# Mutations in a minibinder against a Lactobacillales response regulator

The binder covers a surface of a Lactobacillales response regulator where acidic helices lie beside exposed hydrophobic side chains and a short strand. The starting design is a 65-residue minibinder that meets this surface with two helices.

Target sequence: MVNVLFVEDEVNKSREIREFLKETFKNIVLYEEKSFQGAINKIREVKFSFILLDMSLPLSDDGSDFETFAGIDILEELVRLEVKSKVIVITAFDILADKNTNTSVMLNDLDKEMMRDYKEIYLGAIHYNIASVSWKEQLSNKIKDIMKEINFENING

Starting binder sequence: DDPYLMDIKLRRLLRMLKRLIEKYEKNKNSKNKGSSKKVGKKLAIQIIKIIAMIYRVIRKIRRQQ

Backbone model:
């Protein structure tokens, strides 16, 4: 069984991804959190093979202090804590805007930054489009690659 | 006011500052002179705003020590 953390605060996206994972992968134990604090607390409690991460998250479960780039805060914290969980970003936005600085970043540029700065754990970003099913194939392929690595390490380890 | 969360915020602001400085330097080296000047002014204002935010966070951290 493989422990997976899914961090997402939007109910419809959360339900759709949860259902897809449970239908497609029978060997996953899925943990869900909806905030930065919830995710960090769970990461300290449980060892995860991989983490599915939204970029924009509230600070706490009550929905307060929404942060556009909380996903990067989590990536940085994983590196600081020397946690080796693999990370896949799943976001509904191809442009992310920060109201505090009046700036915006395209997902493609942010993906390049994360690949550069978090290369040991970061496996890429998937643009979740509710009107399309292309994210399912992208996510399945990334998870299958992770599962192959786990099986190879267990046999040869 | 949590020291852990203040550290997270400071590191986030420093990442944003680094990104803005890289954009400013790339824009300054651009050969598109007219639009480059207007974009450069906008980036400079954003950089100043981030520096002010960093300063406020540092003051809060120092007051808790």
């Amino acid at each position: 069984m493989v422990n997976v953390l899914f961090v997402e605060d939007e109910v419809n996206k959360s339900r759709e991804i949860r259902e897809f994972l449970k239908e497609t992968f029978k060997n996953i134990v899925l943990y869900e959190e909806k905030s930065f604090q919830g995710a960090i607390n769970k990461i300290r409690e449980v060892k995860f093979s991989f983490i599915l991460l939204d970029m924009s998250l509230p600070l706490s479960d009550d929905g307060s202090d929404f942060e556009t780039f909380a996903g990067i805060d989590i990536l940085e914290e994983l590196v600081r804590l020397e946690v080796k969980s693999k990370v896949i970003v799943i976001t509904a936005f191809d442009i992310l805007a920060d109201k505090n600085t009046n700036t915006s970043v395209m997902l493609n540029d942010l993906d390049k930054e994360m690949m550069r700065d978090y290369k040991e754990i970061y496996l890429g970003a998937i643009h979740y489009n509710i009107a399309s099913v292309s994210w399912k194939e992208q996510l399945s392929n990334k998870i299958k690659d992770i599962m192959k690595e786990i099986n190879f390490e267990n046999i040869n380890g | 006011d949590d020291p852990y969360l203040m550290d997270i915020k400071l590191r986030r602001l420093l990442r944003m500052l680094k990104r803005l400085i890289e954009k400013y330097e790339k824009n300054k080296n651009s050969k598109n002179k007219g639009s480059s000047k207007k974009v450069g002014k906008k980036l400079a204002i954003q950089i100043i705003k981030i520096i002010a935010m960093i300063y406020r966070v540092i003051r809060k951290i120092r007051r808790q020590q």

The binder's first helix presents Arg11, Arg12, Arg15 and Arg19 to the target's Glu67, Asp73, Glu76, Glu77 and Glu113, while its second helix follows target residues 100–103. All structures and effects on binding described here come from computation, not experiment. Each mutant is made from and compared with the template, the best design up to that point. Mutations always refer to the binder.

## I8V, R11L, I21E and K49N

This mutant is a far poorer predicted binder than the starting design and has no reliably modelled position on the target. In the template, Ile8 rests against target Phe36 and Asp73, Arg11 forms a salt bridge with target Glu77, and Lys49 hydrogen-bonds to the backbone of target Asn100. Ile21 makes no lasting contact. Leucine cannot replace the Arg11 charge, which is one plausible cause.

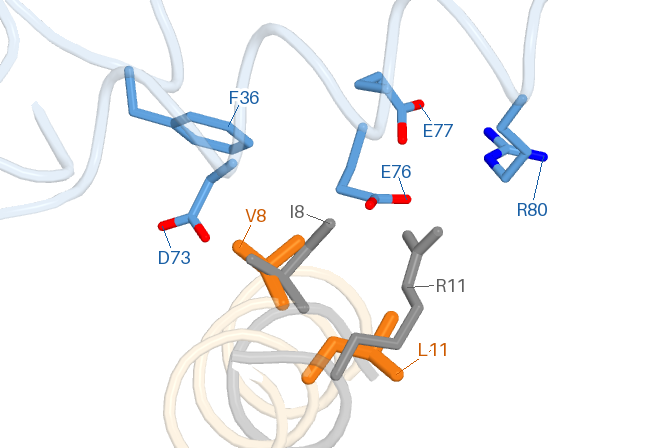
I8V and R11L near target Phe36, Asp73 and Glu77, with old side chains gray, new ones orange and target residues blue. Throughout, dashed lines are the polar contacts of just the one model drawn; a bond that most other predictions lack is treated as absent in the text.

## Y4E, L5Y and R19K

Predicted binding is much poorer with these mutations, and the complex becomes uncertain. Y4E replaces a hydrogen-bond donor to target Glu77 with a negative charge that may repel it. L5Y adds bulk against target Leu59. R19K keeps the charge that pairs with target Glu113, but shortens a side chain that also touches target Val105.

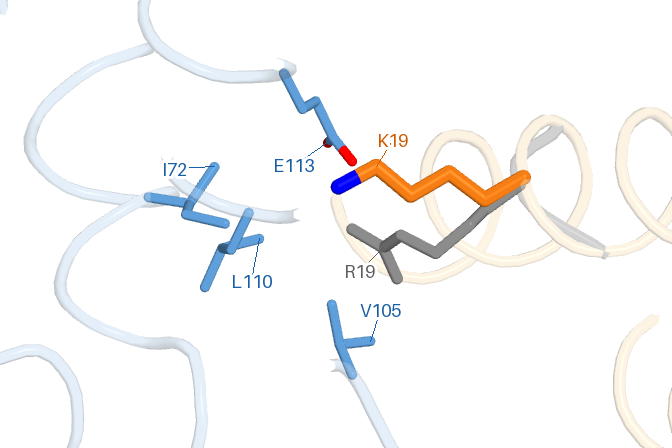
R19K, superimposed on the template's pose, near target Val105 and Glu113.

## Y4F, R11I, R15A and I50L

The four mutations yield a far poorer predicted binder, with no dependable docking. Phenylalanine lacks the hydroxyl that Tyr4 offers target Glu77, and isoleucine and alanine cannot form the salt bridges from Arg11 to target Glu77 and from Arg15 to target Asp73 and Glu76. These losses seem likelier causes than the modest change of shape at Ile50, beside target Thr101.

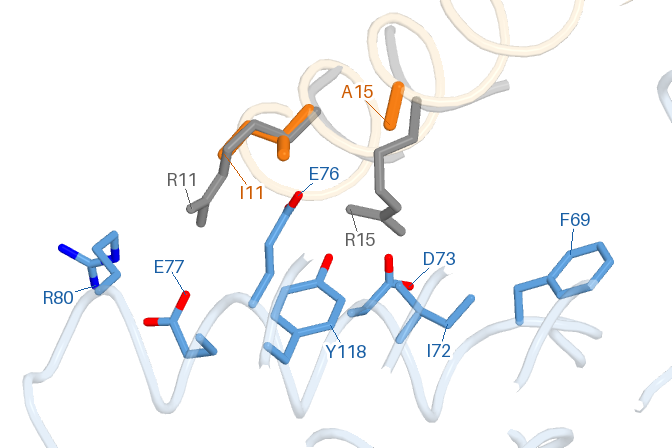
R15A and R11I, superimposed on the template's pose, near target Asp73, Glu76 and Glu77.

## R12A, R15I and K23R

This combination is also a much poorer predicted binder, and its placement is unresolved. Template Arg12 bridges target Glu67 and Asp73, and Arg15 bridges target Asp73 and Glu76, so removing both probably leaves the acidic patch without partners. K23R conserves the charge of a residue that hydrogen-bonds to the backbone of target Ser104.

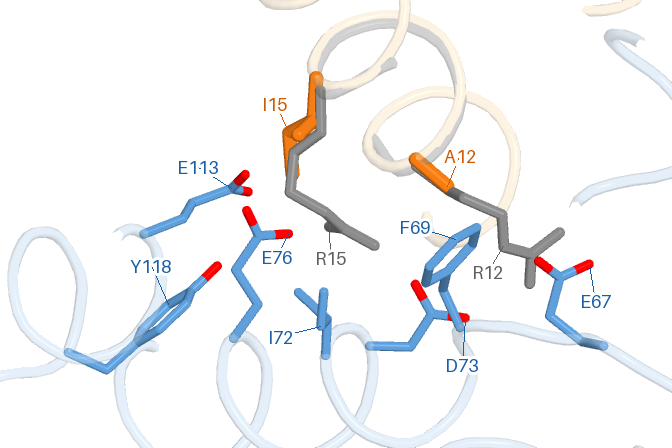
R15I and R12A, superimposed on the template's pose, near target Glu67, Asp73 and Glu76.

## I8S, R12M and R15T

A far poorer predicted binder results, again without a trustworthy model of the complex. Methionine retains some of the length of Arg12 and threonine can hydrogen-bond, but neither complements the target's carboxylates in charge. Serine also removes most of the nonpolar surface that Ile8 sets against target Phe36.

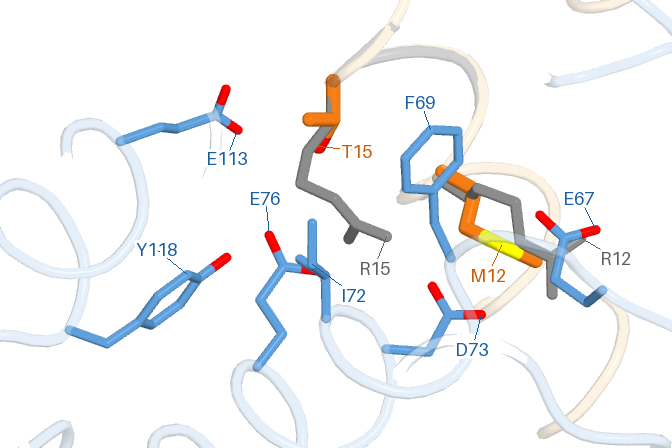
R15T and R12M, superimposed on the template's pose, near target Glu67, Asp73 and Glu76.

## L5M, I8V and K38E

The mutant is about as good a predicted binder as the template, which is retained. Met5 keeps the leucine's contact with target Leu59 and also reaches target Phe36, while the smaller Val8 still meets target Phe36 and Asp73. Position 38, in the second helix, engages the target as neither lysine nor glutamate. The hydrophobic patch appears to tolerate modest aliphatic exchanges.

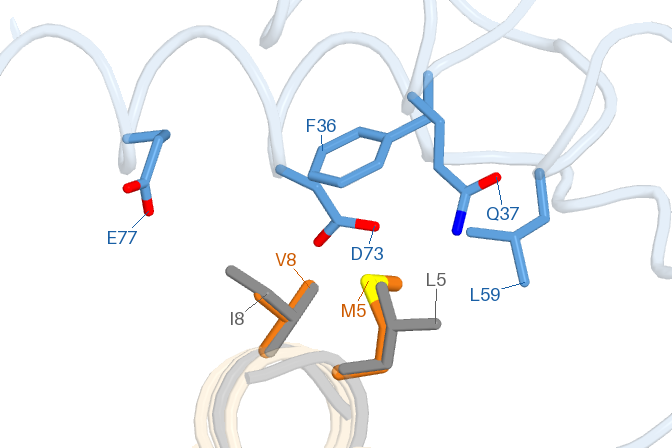
I8V and L5M near target Phe36, Leu59 and Asp73.

## M16I, K18R, K26E and M53Q

Together these mutations give a better predicted binder, and all four pass into the new template. Lys18 lay near the positive charge of target Arg116; Arg18 remains near it but adds a salt bridge to target Asp117. Ile16 contacts target Thr101, whereas methionine contacted target Phe69. Gln53 grazes target Asn100 and Thr101, where methionine grazed only the former, and position 26 stays out of the interface. The new salt bridge is a reasonable explanation, although its contribution is not isolated.

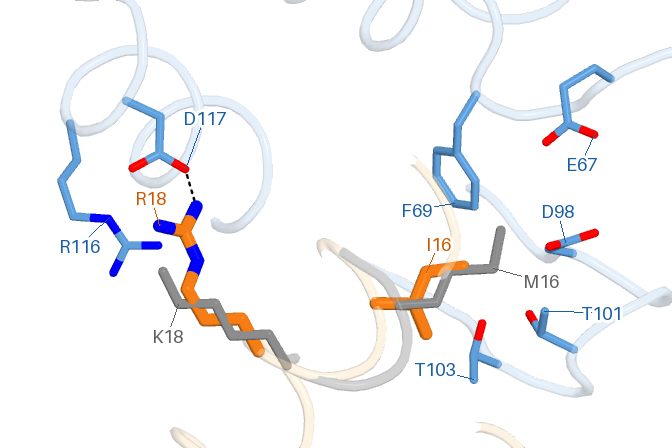
M16I and K18R near target Phe69, Thr101, Arg116 and Asp117.

## L5Y, R11N, R12Y and R18K

Against the updated template, this mutant is a far poorer predicted binder and cannot be placed with confidence. Tyrosine cannot reproduce the Arg12 salt bridges to target Glu67 and Asp73, and asparagine shortens Arg11, which now lies against target Glu76. R18K removes the arginine that pairs with target Asp117, while L5Y may crowd target Leu59.

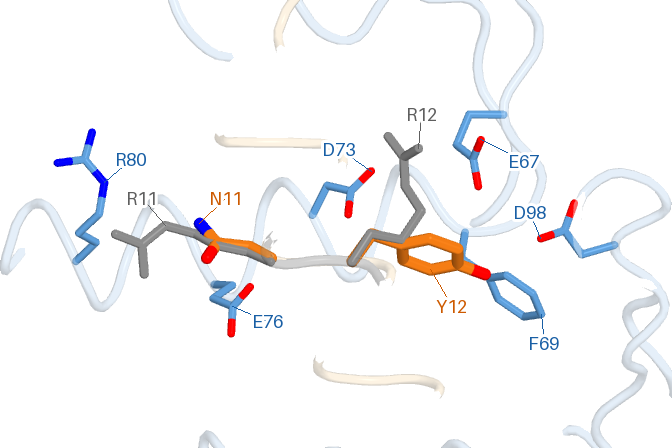
R12Y and R11N, superimposed on the template's pose, near target Glu67, Asp73 and Glu76.

## L5E, R15K, R18S and E22Q

These changes make a much poorer predicted binder whose binding mode is undefined. L5E puts a charge where leucine meets hydrophobic target Leu59. R18S and E22Q remove the charges that pair with target Asp117 and Arg116, respectively. Lys15 stays positive but may span target Asp73 and Glu76 less well than arginine's broad guanidinium group.

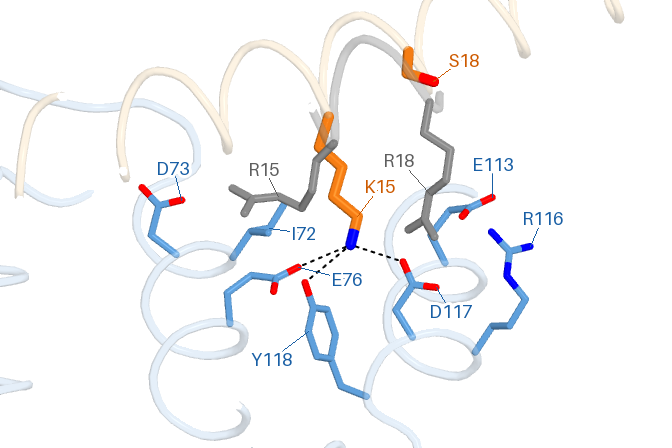
R15K and R18S near target Asp73, Glu76 and Asp117.

## L5M, I8V and K49N

This mutant is a better predicted binder and becomes the template, with all three mutations carried forward. Met5 again adds target Phe36 to its Leu59 contact, and Val8 preserves the contacts with target Phe36 and Asp73. Lys49 no longer had a consistent partner, but Asn49 hydrogen-bonds to the backbone of target Thr101. Binder Ile16 also moves from target Thr101 to Phe69.

L5M and I8V brought no gain earlier alongside K38E, which hints at a role for the short amide of Asn49. The template differed then, however, so the credit remains uncertain.

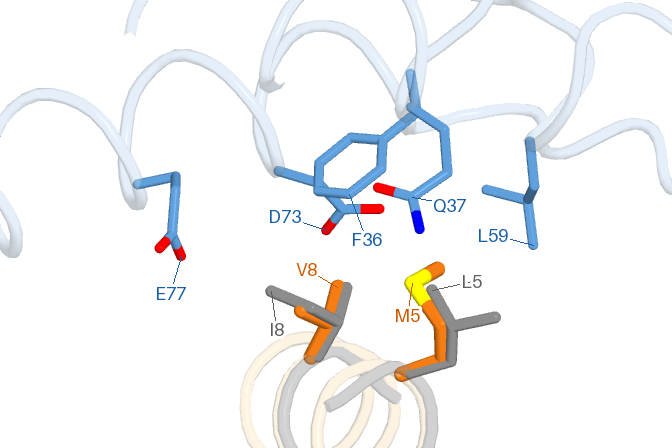
I8V and L5M beside target Phe36, Leu59 and Asp73.

## P3L, L14K and K38E

The mutant is neither a better nor a poorer predicted binder, and the template stands. Positions 3 and 14 in the first helix and 38 in the second make no persistent contact with the target before or after mutation, which probably explains their tolerance of such different side chains.

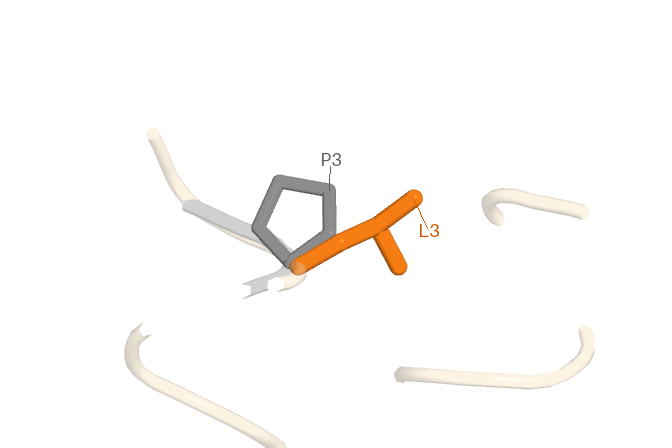
P3L, with no target residue close enough to be drawn.

## D2W, M5Q, R12Q and L20F

With this set the design is a far poorer predicted binder, and no reliable complex emerges. Glutamine lacks the charge with which Arg12 pairs with target Glu67 and Asp73, and at position 5 it brings a polar group to target Phe36 and Leu59. L20F enlarges a side chain resting on target Thr103. Asp2, in a loop, has no regular target partner to lose.

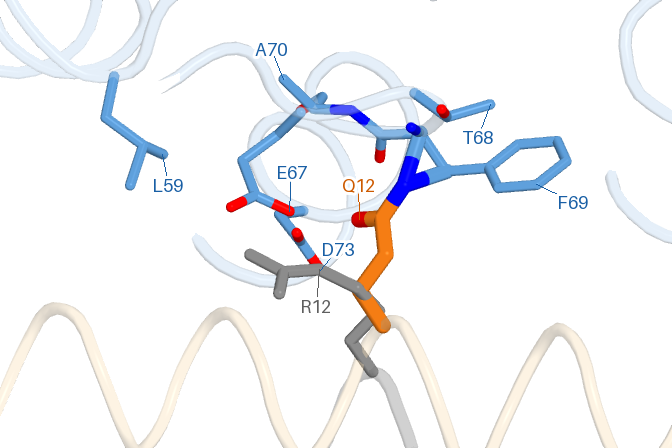
R12Q near target Glu67, Phe69 and Asp73.

## D2K, I51T and Y55K

This mutant is a poorer predicted binder, though the decline is less severe. None of these positions holds a stable contact with the target in either design, so the contacts do not explain the result. Replacing Ile51 and Tyr55 with more polar residues might disturb the second helix or its packing within the binder.

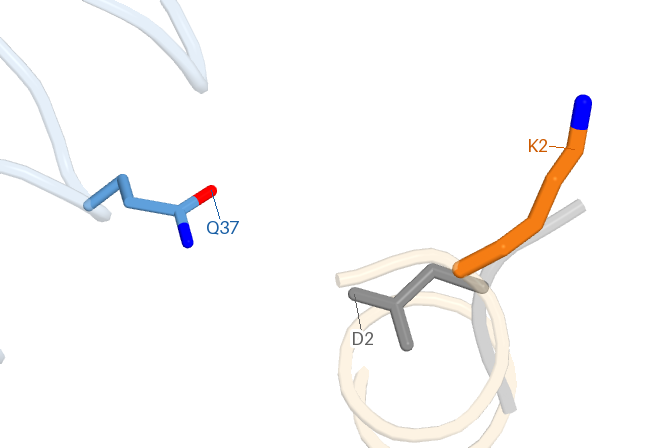
D2K near target Gln37.

## D2P, R12I, R19V and Q53R

A much poorer predicted binder comes from these mutations, with its position on the target in doubt. The branched hydrophobic replacements cannot form the salt bridges from Arg12 to target Glu67 and Asp73 or from Arg19 to target Glu113. Q53R lengthens a residue that now hydrogen-bonds to the backbone of target Asn100. Asp2 lies outside the interface, so the lost charges at 12 and 19 are stronger suspects.

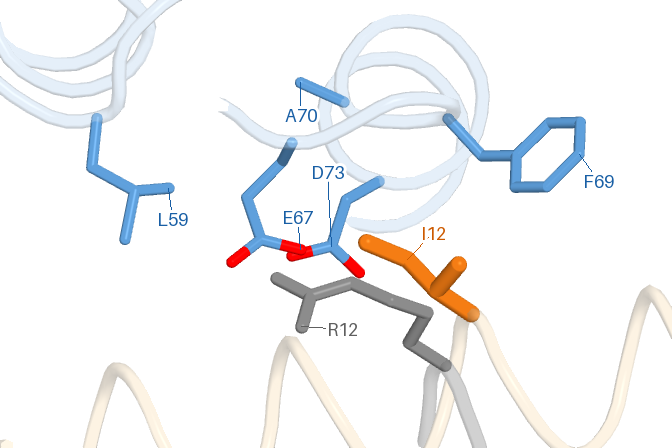
R12I near target Glu67, Phe69 and Asp73.

## R15H, R18H, L20H and E22D

The mutant is a far poorer predicted binder and has no well-defined pose. Histidine is shorter than arginine and mostly neutral, making it an unlikely substitute opposite target Asp73 and Glu76 at position 15, or target Asp117 at position 18. L20H makes the contact with target Thr103 more polar, and E22D shortens the acid that reaches target Arg116.

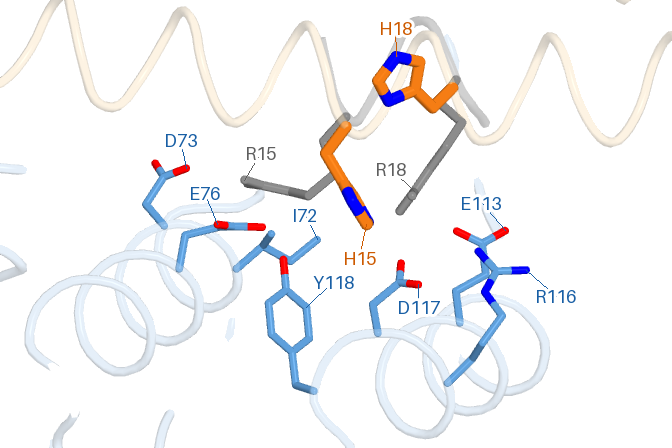
R15H and R18H near target Asp73, Glu76 and Asp117.

## R11L, R12Q, R15Y and I50V

This design is a much poorer predicted binder, and the model cannot settle its orientation. It neutralizes the arginines that pair with target Glu67, Asp73, Glu76 and Glu77, and glutamine and tyrosine apparently cannot compensate through hydrogen bonding. I50V also trims the side chain lying against target Thr101.

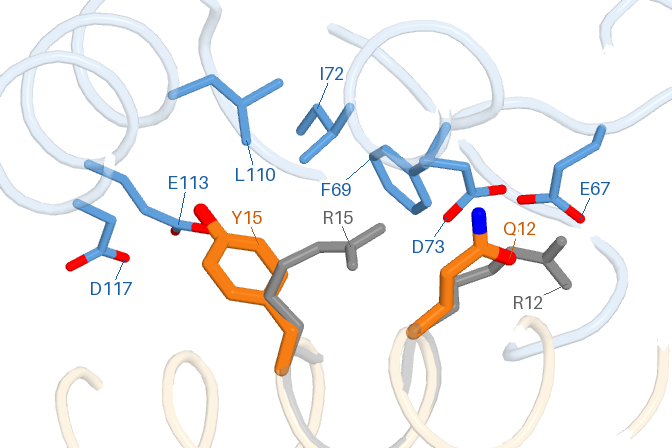
R12Q and R15Y, superimposed on the template's pose, near target Glu67, Ile72 and Asp73.

## Y4I, M5W and E22R

The result is a far poorer predicted binder, modelled in a shifted pose. Ile4 loses the tyrosine's contact with target Phe36 and its hydrogen bond to target Glu77. Trp5 keeps target Phe36 and Leu59 and extends to target Asp65 and Glu67. Arg22 pairs with target Asp117 but presses a positive charge against target Arg116, formerly the salt-bridge partner of Glu22.

Elsewhere, binder Arg18 switches from target Asp117 to Glu76, Arg15 lies against that same glutamate, and Ile16 leaves target Phe69 for Asn100. The new contacts evidently do not offset what is lost.

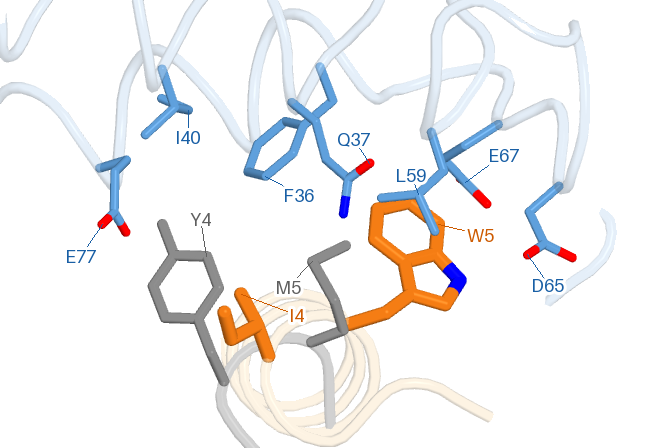
M5W and Y4I near target Phe36, Leu59, Glu67 and Glu77.

## The final design

The best design overall is the template completed by L5M, I8V and K49N, which also carries M16I, K18R, K26E and M53Q. It is a far better predicted binder than the starting design, and its interface is modelled with confidence.

Final binder sequence: DDPYMMDVKLRRLLRILRRLIEKYEENKNSKNKGSSKKVGKKLAIQIINIIAQIYRVIRKIRRQQ

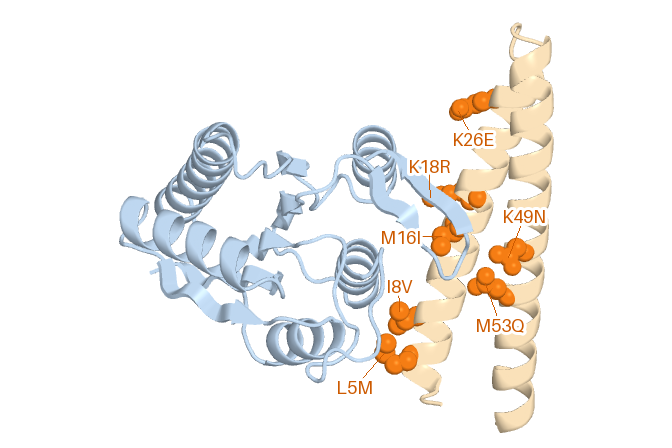
The final complex, with the target pale blue, the binder pale orange and side chains that differ from the start as orange spheres.

## What the predictions favor

The predictions favor long, positively charged side chains along the binder's first helix: Arg11 for target Glu77, Arg12 for target Glu67 and Asp73, Arg15 for target Asp73 and Glu76, and Arg19 for target Glu113. Every mutant altering one of these is a far poorer predicted binder, although each also carries other mutations. Binder Arg18 and Glu22 extend the charge matching to target Asp117 and Arg116.

Around target Phe36 and Leu59, the models favor moderately sized hydrophobic residues, Met5 and Val8, with binder Tyr4 also hydrogen-bonding to target Glu77. Binder Ile16, Leu20 and Ile50 provide nonpolar contacts with target Phe69, Thr103 and Thr101, respectively. In the second helix, the amides of Gln46, Asn49 and Gln53 suit the exposed backbone of target residues 100–102.

On this evidence, a binder should avoid neutralizing or shortening the interface arginines, replacing Tyr4, placing polar or bulky aromatic residues at position 5, and reversing the charge at position 22.